Nanobody design against the toxin RelE

The target is RelE, the toxin of a bacterial toxin-antitoxin module. The site considered here combines helical surface with neighboring strand and loop residues, mixing hydrophobic and charged side chains.

Target sequence: MNTVVELPEFIKRASKLLDDTERERLIMYLATNPLAGVLLRGTGGIRKLRWKRQNAGKSSGVRVIYYYHDSRYPLFLLTLFGKSEKTNISPAERSILAKLTKILLEEYQQRQ

Starting nanobody: EVQLVESGGGLVQAGGSLRLSCVASGIRSRGYLMAWYRQPPGNERDWVATIYRRRTIYADSVKGRFTVSRDNAKNTLYLQMNSLEPEDTATYYCWDFSDGIWGQGTLVTVSS

Folding the sequences together gives this model.
Amino acid sequence: MNTVVELPEFIKRASKLLDDTERERLIMYLATNPLAGVLLRGTGGIRKLRWKRQNAGKSSGVRVIYYYHDSRYPLFLLTLFGKSEKTNISPAERSILAKLTKILLEEYQQRQ
Amino acid sequence: EVQLVESGGGLVQAGGSLRLSCVASGIRSRGYLMAWYRQPPGNERDWVATIYRRRTIYADSVKGRFTVSRDNAKNTLYLQMNSLEPEDTATYYCWDFSDGIWGQGTLVTVSS
Repeated sequence: MNTVVELPEFIKRASKLLDDTERERLIMYLATNPLAGVLLRGTGGIRKLRWKRQNAGKSSGVRVIYYYHDSRYPLFLLTLFGKSEKTNISPAERSILAKLTKILLEEYQQRQ
Repeated sequence: EVQLVESGGGLVQAGGSLRLSCVASGIRSRGYLMAWYRQPPGNERDWVATIYRRRTIYADSVKGRFTVSRDNAKNTLYLQMNSLEPEDTATYYCWDFSDGIWGQGTLVTVSS
């Protein structure tokens, strides 16, 4: 089971889109299934997971954007958005998140 | 409404320096993840630098010549550009990941 780290943008959006029970369920799911999300091409390991909320219909699902390198590092929850908000992250968002992943790995290494 | 306003662009001779500013206003997240991009005439936006908290990474083409800093009290992100070259000619944009917004851009023209 992998350590999960929530980044500030994920924390902000999750507080608006998920109740505490759904948030815990999502974290536990990804901690045990780090490869479940679809790999976003050209990002170096960023994945998108479609997550259905237990008490909502199909149209109220969320998209979870996370980074998983391998078992040596935490799984990083980067952001999420509702289905009605947008279908995918923009090229600018992909670019900045890809640069962020390099920073995250370096910071984790320094803490070891 | 969150707004980003870039300034400090202008005409400068090769070898010169400019300092760009990006002032953020409105109700916003703390901007822990921000970036500078540039768009040369007739081309797509290219990544220049990313700042995450106290860490900064740069595109190879600007490393050693450009420096990012910020003043959290003024909600301002800076780009100090030294040893400017004609290929640095572009409209420069700042980007705030948390609010997902671009500034309007500021034009930098480097003459040979």

All structures and binding effects below are computed predictions, not measurements. Numbering runs sequentially along each chain, without an antibody scheme. Each step makes replacements in the parent sequence, the best binder so far. The starting design has no reliable modelled position on RelE.

1. Which direction does predicted binding move with serine in place of Gly31 in CDR1? Downward. Neither version docks convincingly, so contacts cannot explain the drop, and glycine stays.

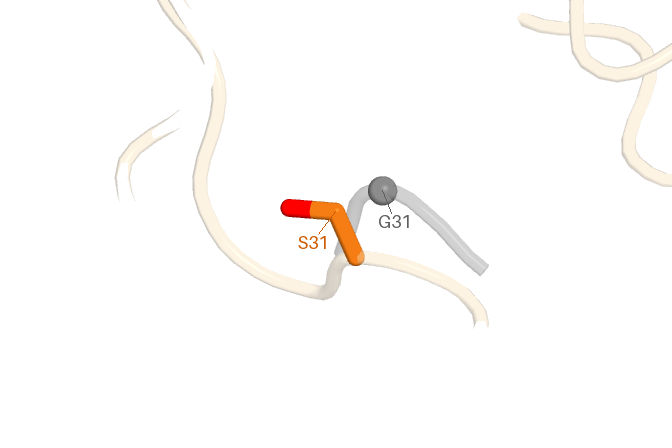
Serine in place of Gly31, with no target residue near enough to draw; close-ups show old side chains gray, new ones orange and target residues blue. In every panel, a dashed line is a polar contact in that particular model; the text follows the consensus of the predictions, so the two can differ.

2. Is the parent sequence predicted to improve with aspartate in place of Tyr32 and tyrosine in place of Leu33 in CDR1, plus methionine in place of Gly100 in CDR3? Yes, and all three carry forward. A defined complex appears. Tyr33 lies against the target's Ile96 and Leu100 and hydrogen-bonds to their backbone, while Asp32 grazes target Pro8. Met100 nestles among the target's Phe81, Lys86, Ile89 and Leu97, with a backbone hydrogen bond to Lys86. Covering hydrophobic surface probably helps, though no replacement earns sole credit.

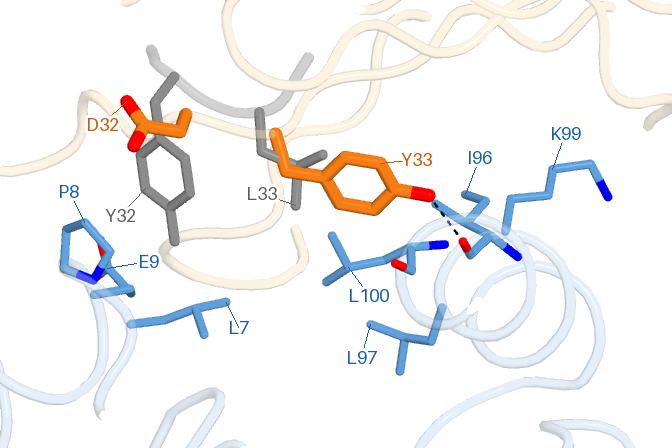
Tyrosine in place of Leu33 and aspartate in place of Tyr32, near target Pro8, Ile96 and Leu100.

3. Does leucine in place of Tyr33, with isoleucine in place of Met100, help or hurt predicted binding? It hurts, and the docking becomes uncertain. Leucine lacks tyrosine's hydrogen-bonding hydroxyl, and branched isoleucine may fit less well than flexible methionine. Either could be responsible.

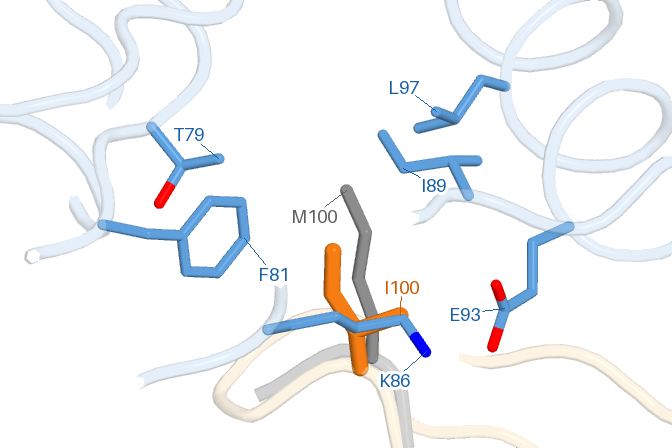
Isoleucine in place of Met100, near target Phe81, Lys86 and Ile89.

4. Which way does modelled binding go with glutamine in place of Tyr33? Sharply downward, with no dependable placement left. Glutamine can hydrogen-bond, so the loss suggests that the ring's shape and its packing on target Ile96 and Leu100 matter.

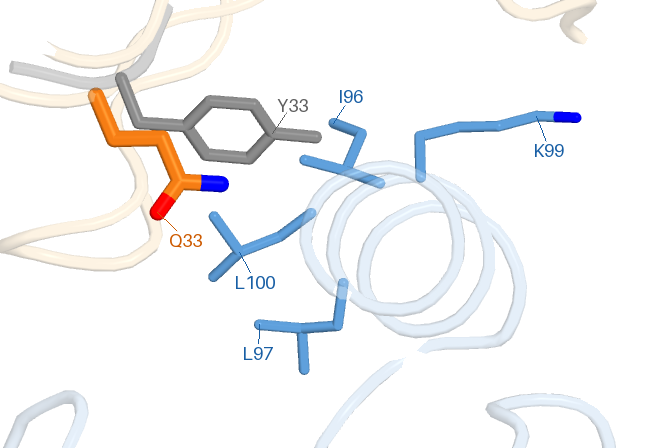
Glutamine in place of Tyr33, near target Ile96 and Leu100.

5. Is leucine in place of Tyr33, with phenylalanine in place of Trp95 in CDR3, a predicted improvement? No, a setback, without a settled binding position. Trp95 rests on the target's Glu93 and Ile96, and a smaller ring may cover them less well, but losing Tyr33 could suffice.

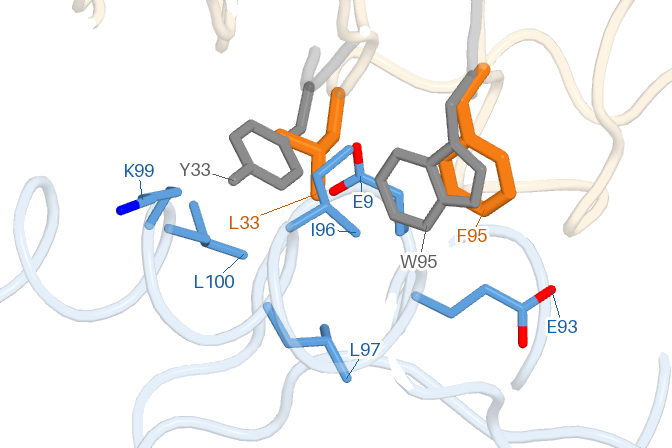
Leucine in place of Tyr33 and phenylalanine in place of Trp95, near target Glu93, Ile96 and Leu100.

6. Does methionine in place of Arg28 in CDR1, with leucine in place of Arg55 in CDR2, help or hurt in the model? It hurts, leaving the complex poorly defined. Arg28 only brushes target Lys12, whereas Arg55 leans on target Ile103 and forms a salt bridge with Glu106. Losing that charge pair is the likelier cause.

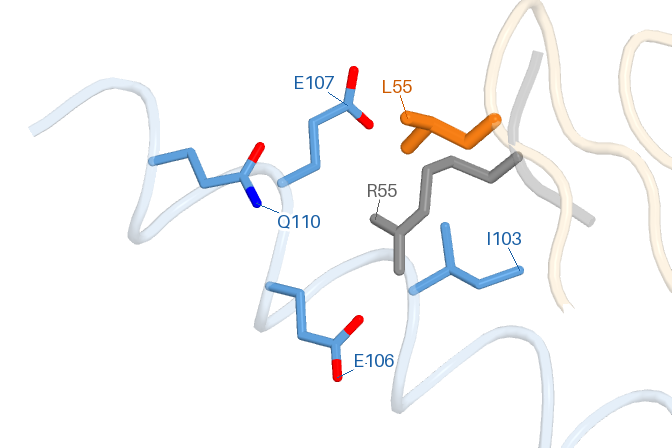
Leucine in place of Arg55, near target Ile103 and Glu106.

7. Where does predicted binding go with tryptophan in place of Phe97 in CDR3? Far downward, and no reliable docking survives. Phenylalanine sits among the target's Glu9, Leu78, Thr79, Leu97 and Leu100, a space perhaps too tight for a larger ring.

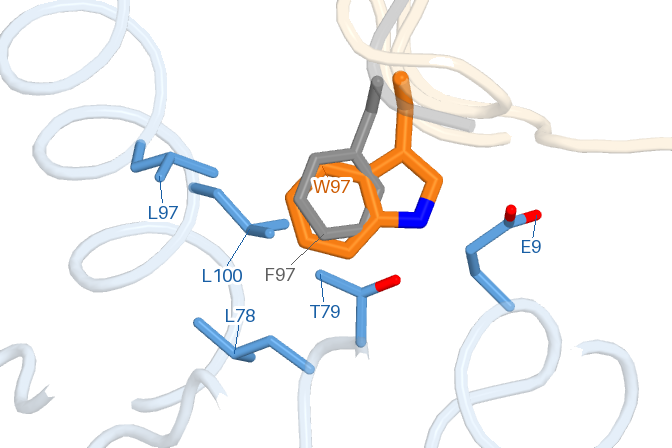
Tryptophan in place of Phe97, near target Glu9, Leu78, Thr79, Leu97 and Leu100.

8. Is improvement expected from methionine in place of Tyr33, glycine in place of Arg55 and asparagine in place of Phe97? No, a large setback, with no trustworthy placement. Tyrosine's hydrogen bonds, arginine's salt bridge and phenylalanine's hydrophobic packing are removed together, so the blame cannot be divided.

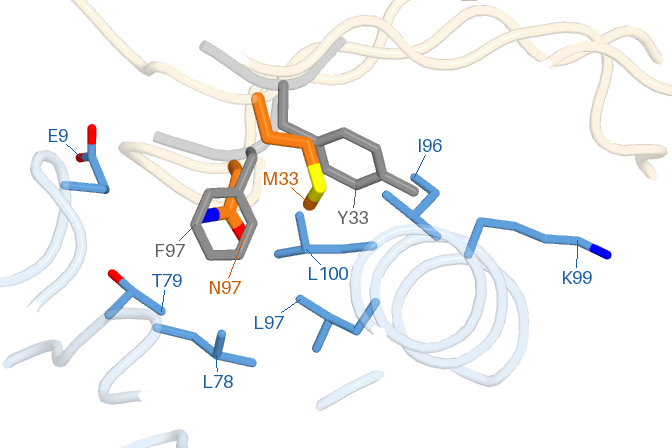
Asparagine in place of Phe97 and methionine in place of Tyr33, near target Leu78, Ile96 and Leu100.

9. Does serine in place of Gly31 help or hurt predicted binding in the present parent sequence? It helps, and is kept. Glycine scarcely reaches target Glu9, while serine hydrogen-bonds to it. Unlike in step 1, the loop is already docked, which probably gives the hydroxyl a partner.

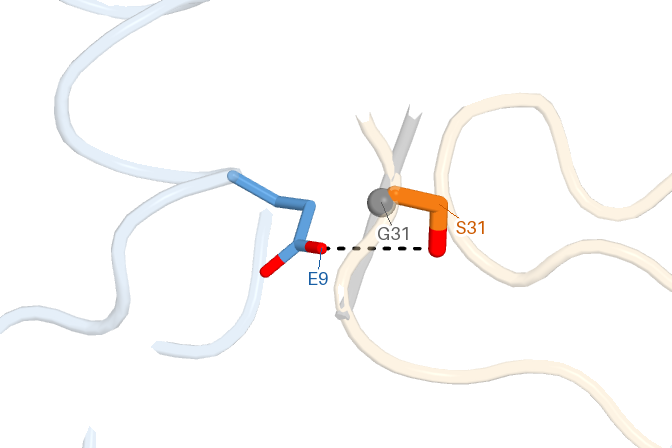
Serine in place of Gly31, near target Glu9.

10. Which direction does computed binding move with serine in place of Ile57 in CDR2? Upward, so serine stays. Isoleucine skims the target's Lys99 and Ile103, serine makes no lasting contact, and binder Tyr52 loses its packing on target Leu104. These contacts do not explain the gain.

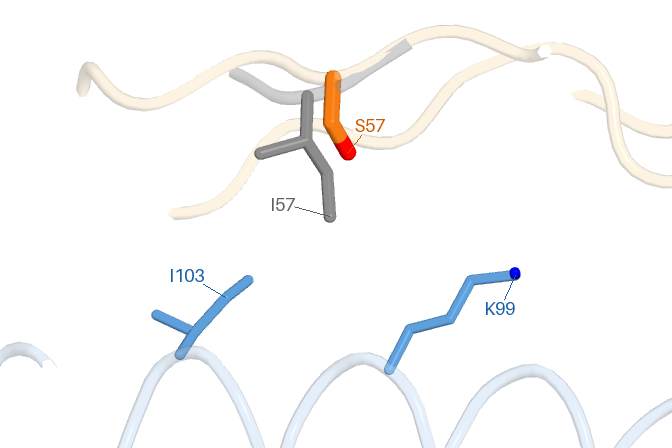
Serine in place of Ile57, near target Lys99 and Ile103.

11. Is leucine in place of Arg30 in CDR1, with leucine in place of Phe97, predicted to beat the parent sequence? Yes, and both are retained. Neither residue at position 30 holds a contact, and the binder's Leu97 keeps only the packing on target Glu9. However, binder Ser29 and Asp32 gain backbone hydrogen bonds to target Lys12 and Glu9, respectively, while Arg28 approaches the like-charged target Lys16. A smaller residue at 97 may let CDR1 settle closer.

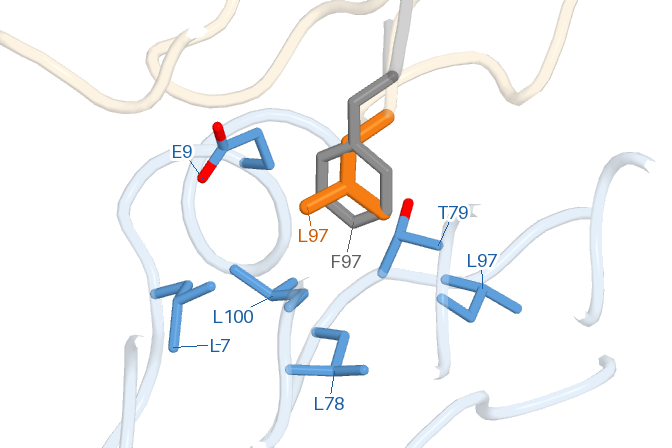
Leucine in place of Phe97, near target Glu9, Leu78 and Thr79.

12. Does tyrosine in place of Asp32 help or hurt modelled binding? Neither, so aspartate remains. Tyrosine removes a negative charge beside target Glu9 and rests on Pro8, and binder Arg28 and Arg53 no longer sit near like charges. Both versions keep the backbone hydrogen bond to Glu9, which may matter more than the side chain.

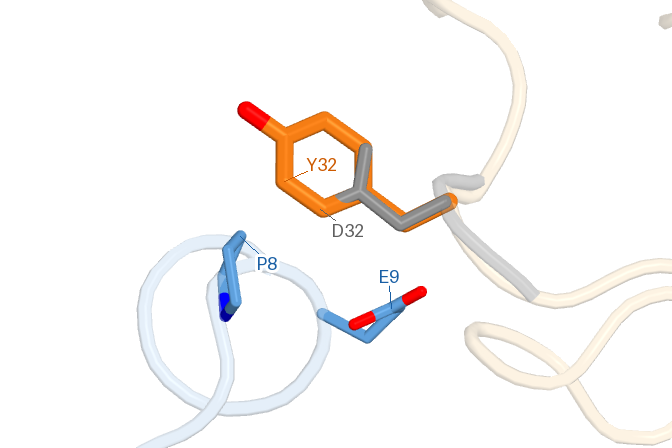
Tyrosine in place of Asp32, near target Pro8 and Glu9.

13. Which way does predicted binding move with alanine in place of Arg28 and serine in place of Ala35 in CDR1, plus serine in place of Thr50 in CDR2? It stays about flat, and none is kept. Position 28 loses both packing and likely repulsion at target Lys16, position 35 loosens against target Ile96, and position 50 loses a faint contact with target Lys99. Small effects may cancel.

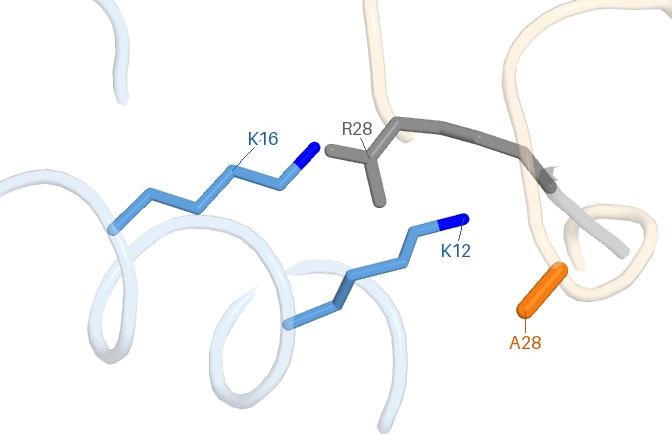
Alanine in place of Arg28, near target Lys12 and Lys16.

14. Is aspartate in place of Arg28, with glutamate in place of Asp99 in CDR3, a predicted improvement? Yes, and both carry forward. Asp28 has no steady contact but removes the positive charge beside target Lys16. The longer Glu99 preserves the salt bridge with target Arg13 and also packs against it. Either change could contribute.

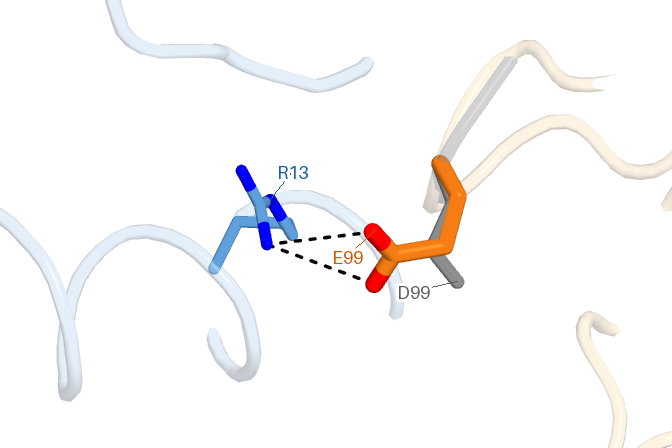
Glutamate in place of Asp99, near target Arg13.

15. Does phenylalanine in place of the binder's Leu97 help or hurt predicted binding? It hurts badly. Leucine by now touches target Glu9 and Leu78, and the ring adds target Thr79, Leu97 and Leu100. Yet binder Tyr33 loses a backbone hydrogen bond to Glu9, Glu99 its packing on Arg13, and Met100 its packing on Thr79. The bulkier side chain seems to gain contacts at its neighbors' expense.

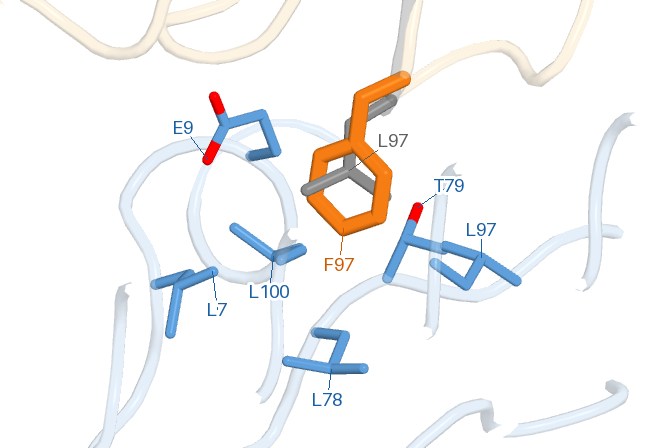
Phenylalanine in place of binder Leu97, near target Glu9, Leu78, Thr79, Leu97 and Leu100.

16. Where does computed binding go with asparagine in place of Glu99? Essentially nowhere, so glutamate stays. Neutral asparagine gives up the salt bridge and hardly reaches target Arg13, while binder Ser29 gains a hydrogen bond to target Lys12, possibly compensating.

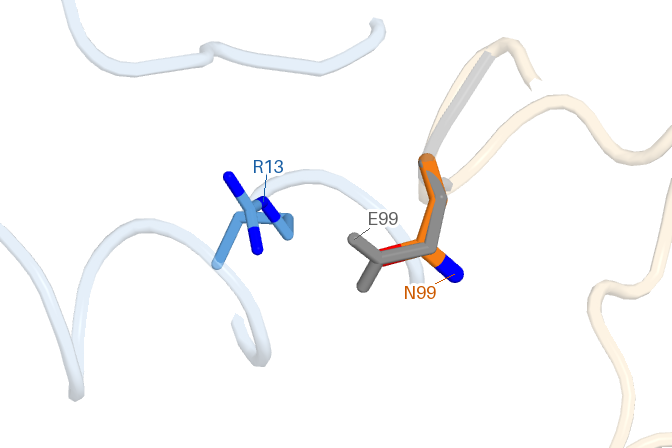
Asparagine in place of Glu99, near target Arg13.

The best design comes from step 14. It is predicted to bind far better than the start, with a confidently modelled interface.

Final nanobody: EVQLVESGGGLVQAGGSLRLSCVASGIDSLSDYMAWYRQPPGNERDWVATIYRRRTSYADSVKGRFTVSRDNAKNTLYLQMNSLEPEDTATYYCWDLSEMIWGQGTLVTVSS

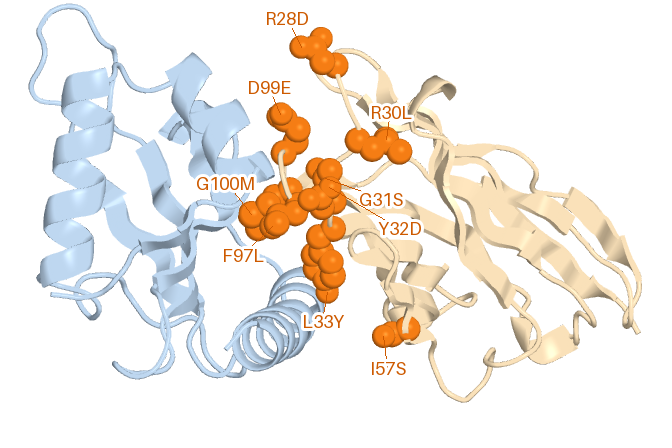
The whole final complex, with target pale blue, binder pale orange and side chains differing from the start as orange spheres.

The predictions favor a binder that covers RelE's hydrophobic surface with well-sized side chains. At binder position 33 they favor tyrosine, which combines packing with hydrogen bonds at target Ile96 and Leu100. At 97 they favor leucine, hydrophobic but compact. Binder Met100 against target Phe81 and Ile89, and Trp95 against Glu93 and Ile96, also look valuable, though neither is tested alone. The binder's framework residues Tyr37, Trp47 and Trp102, along with Tyr52 in CDR2, extend the coverage of that helix.

Around this core, the model favors a small polar serine at binder position 31 near target Glu9, and CDR1 backbone hydrogen bonds to Glu9 and Lys12. Binder Arg53 and Arg55 complement target Glu107 and Glu106, while the salt bridge from binder Glu99 to target Arg13 appears dispensable. The changes to avoid, by these predictions, are giving up Tyr33, crowding position 97 with an aromatic ring and, less certainly, removing the charge at 55.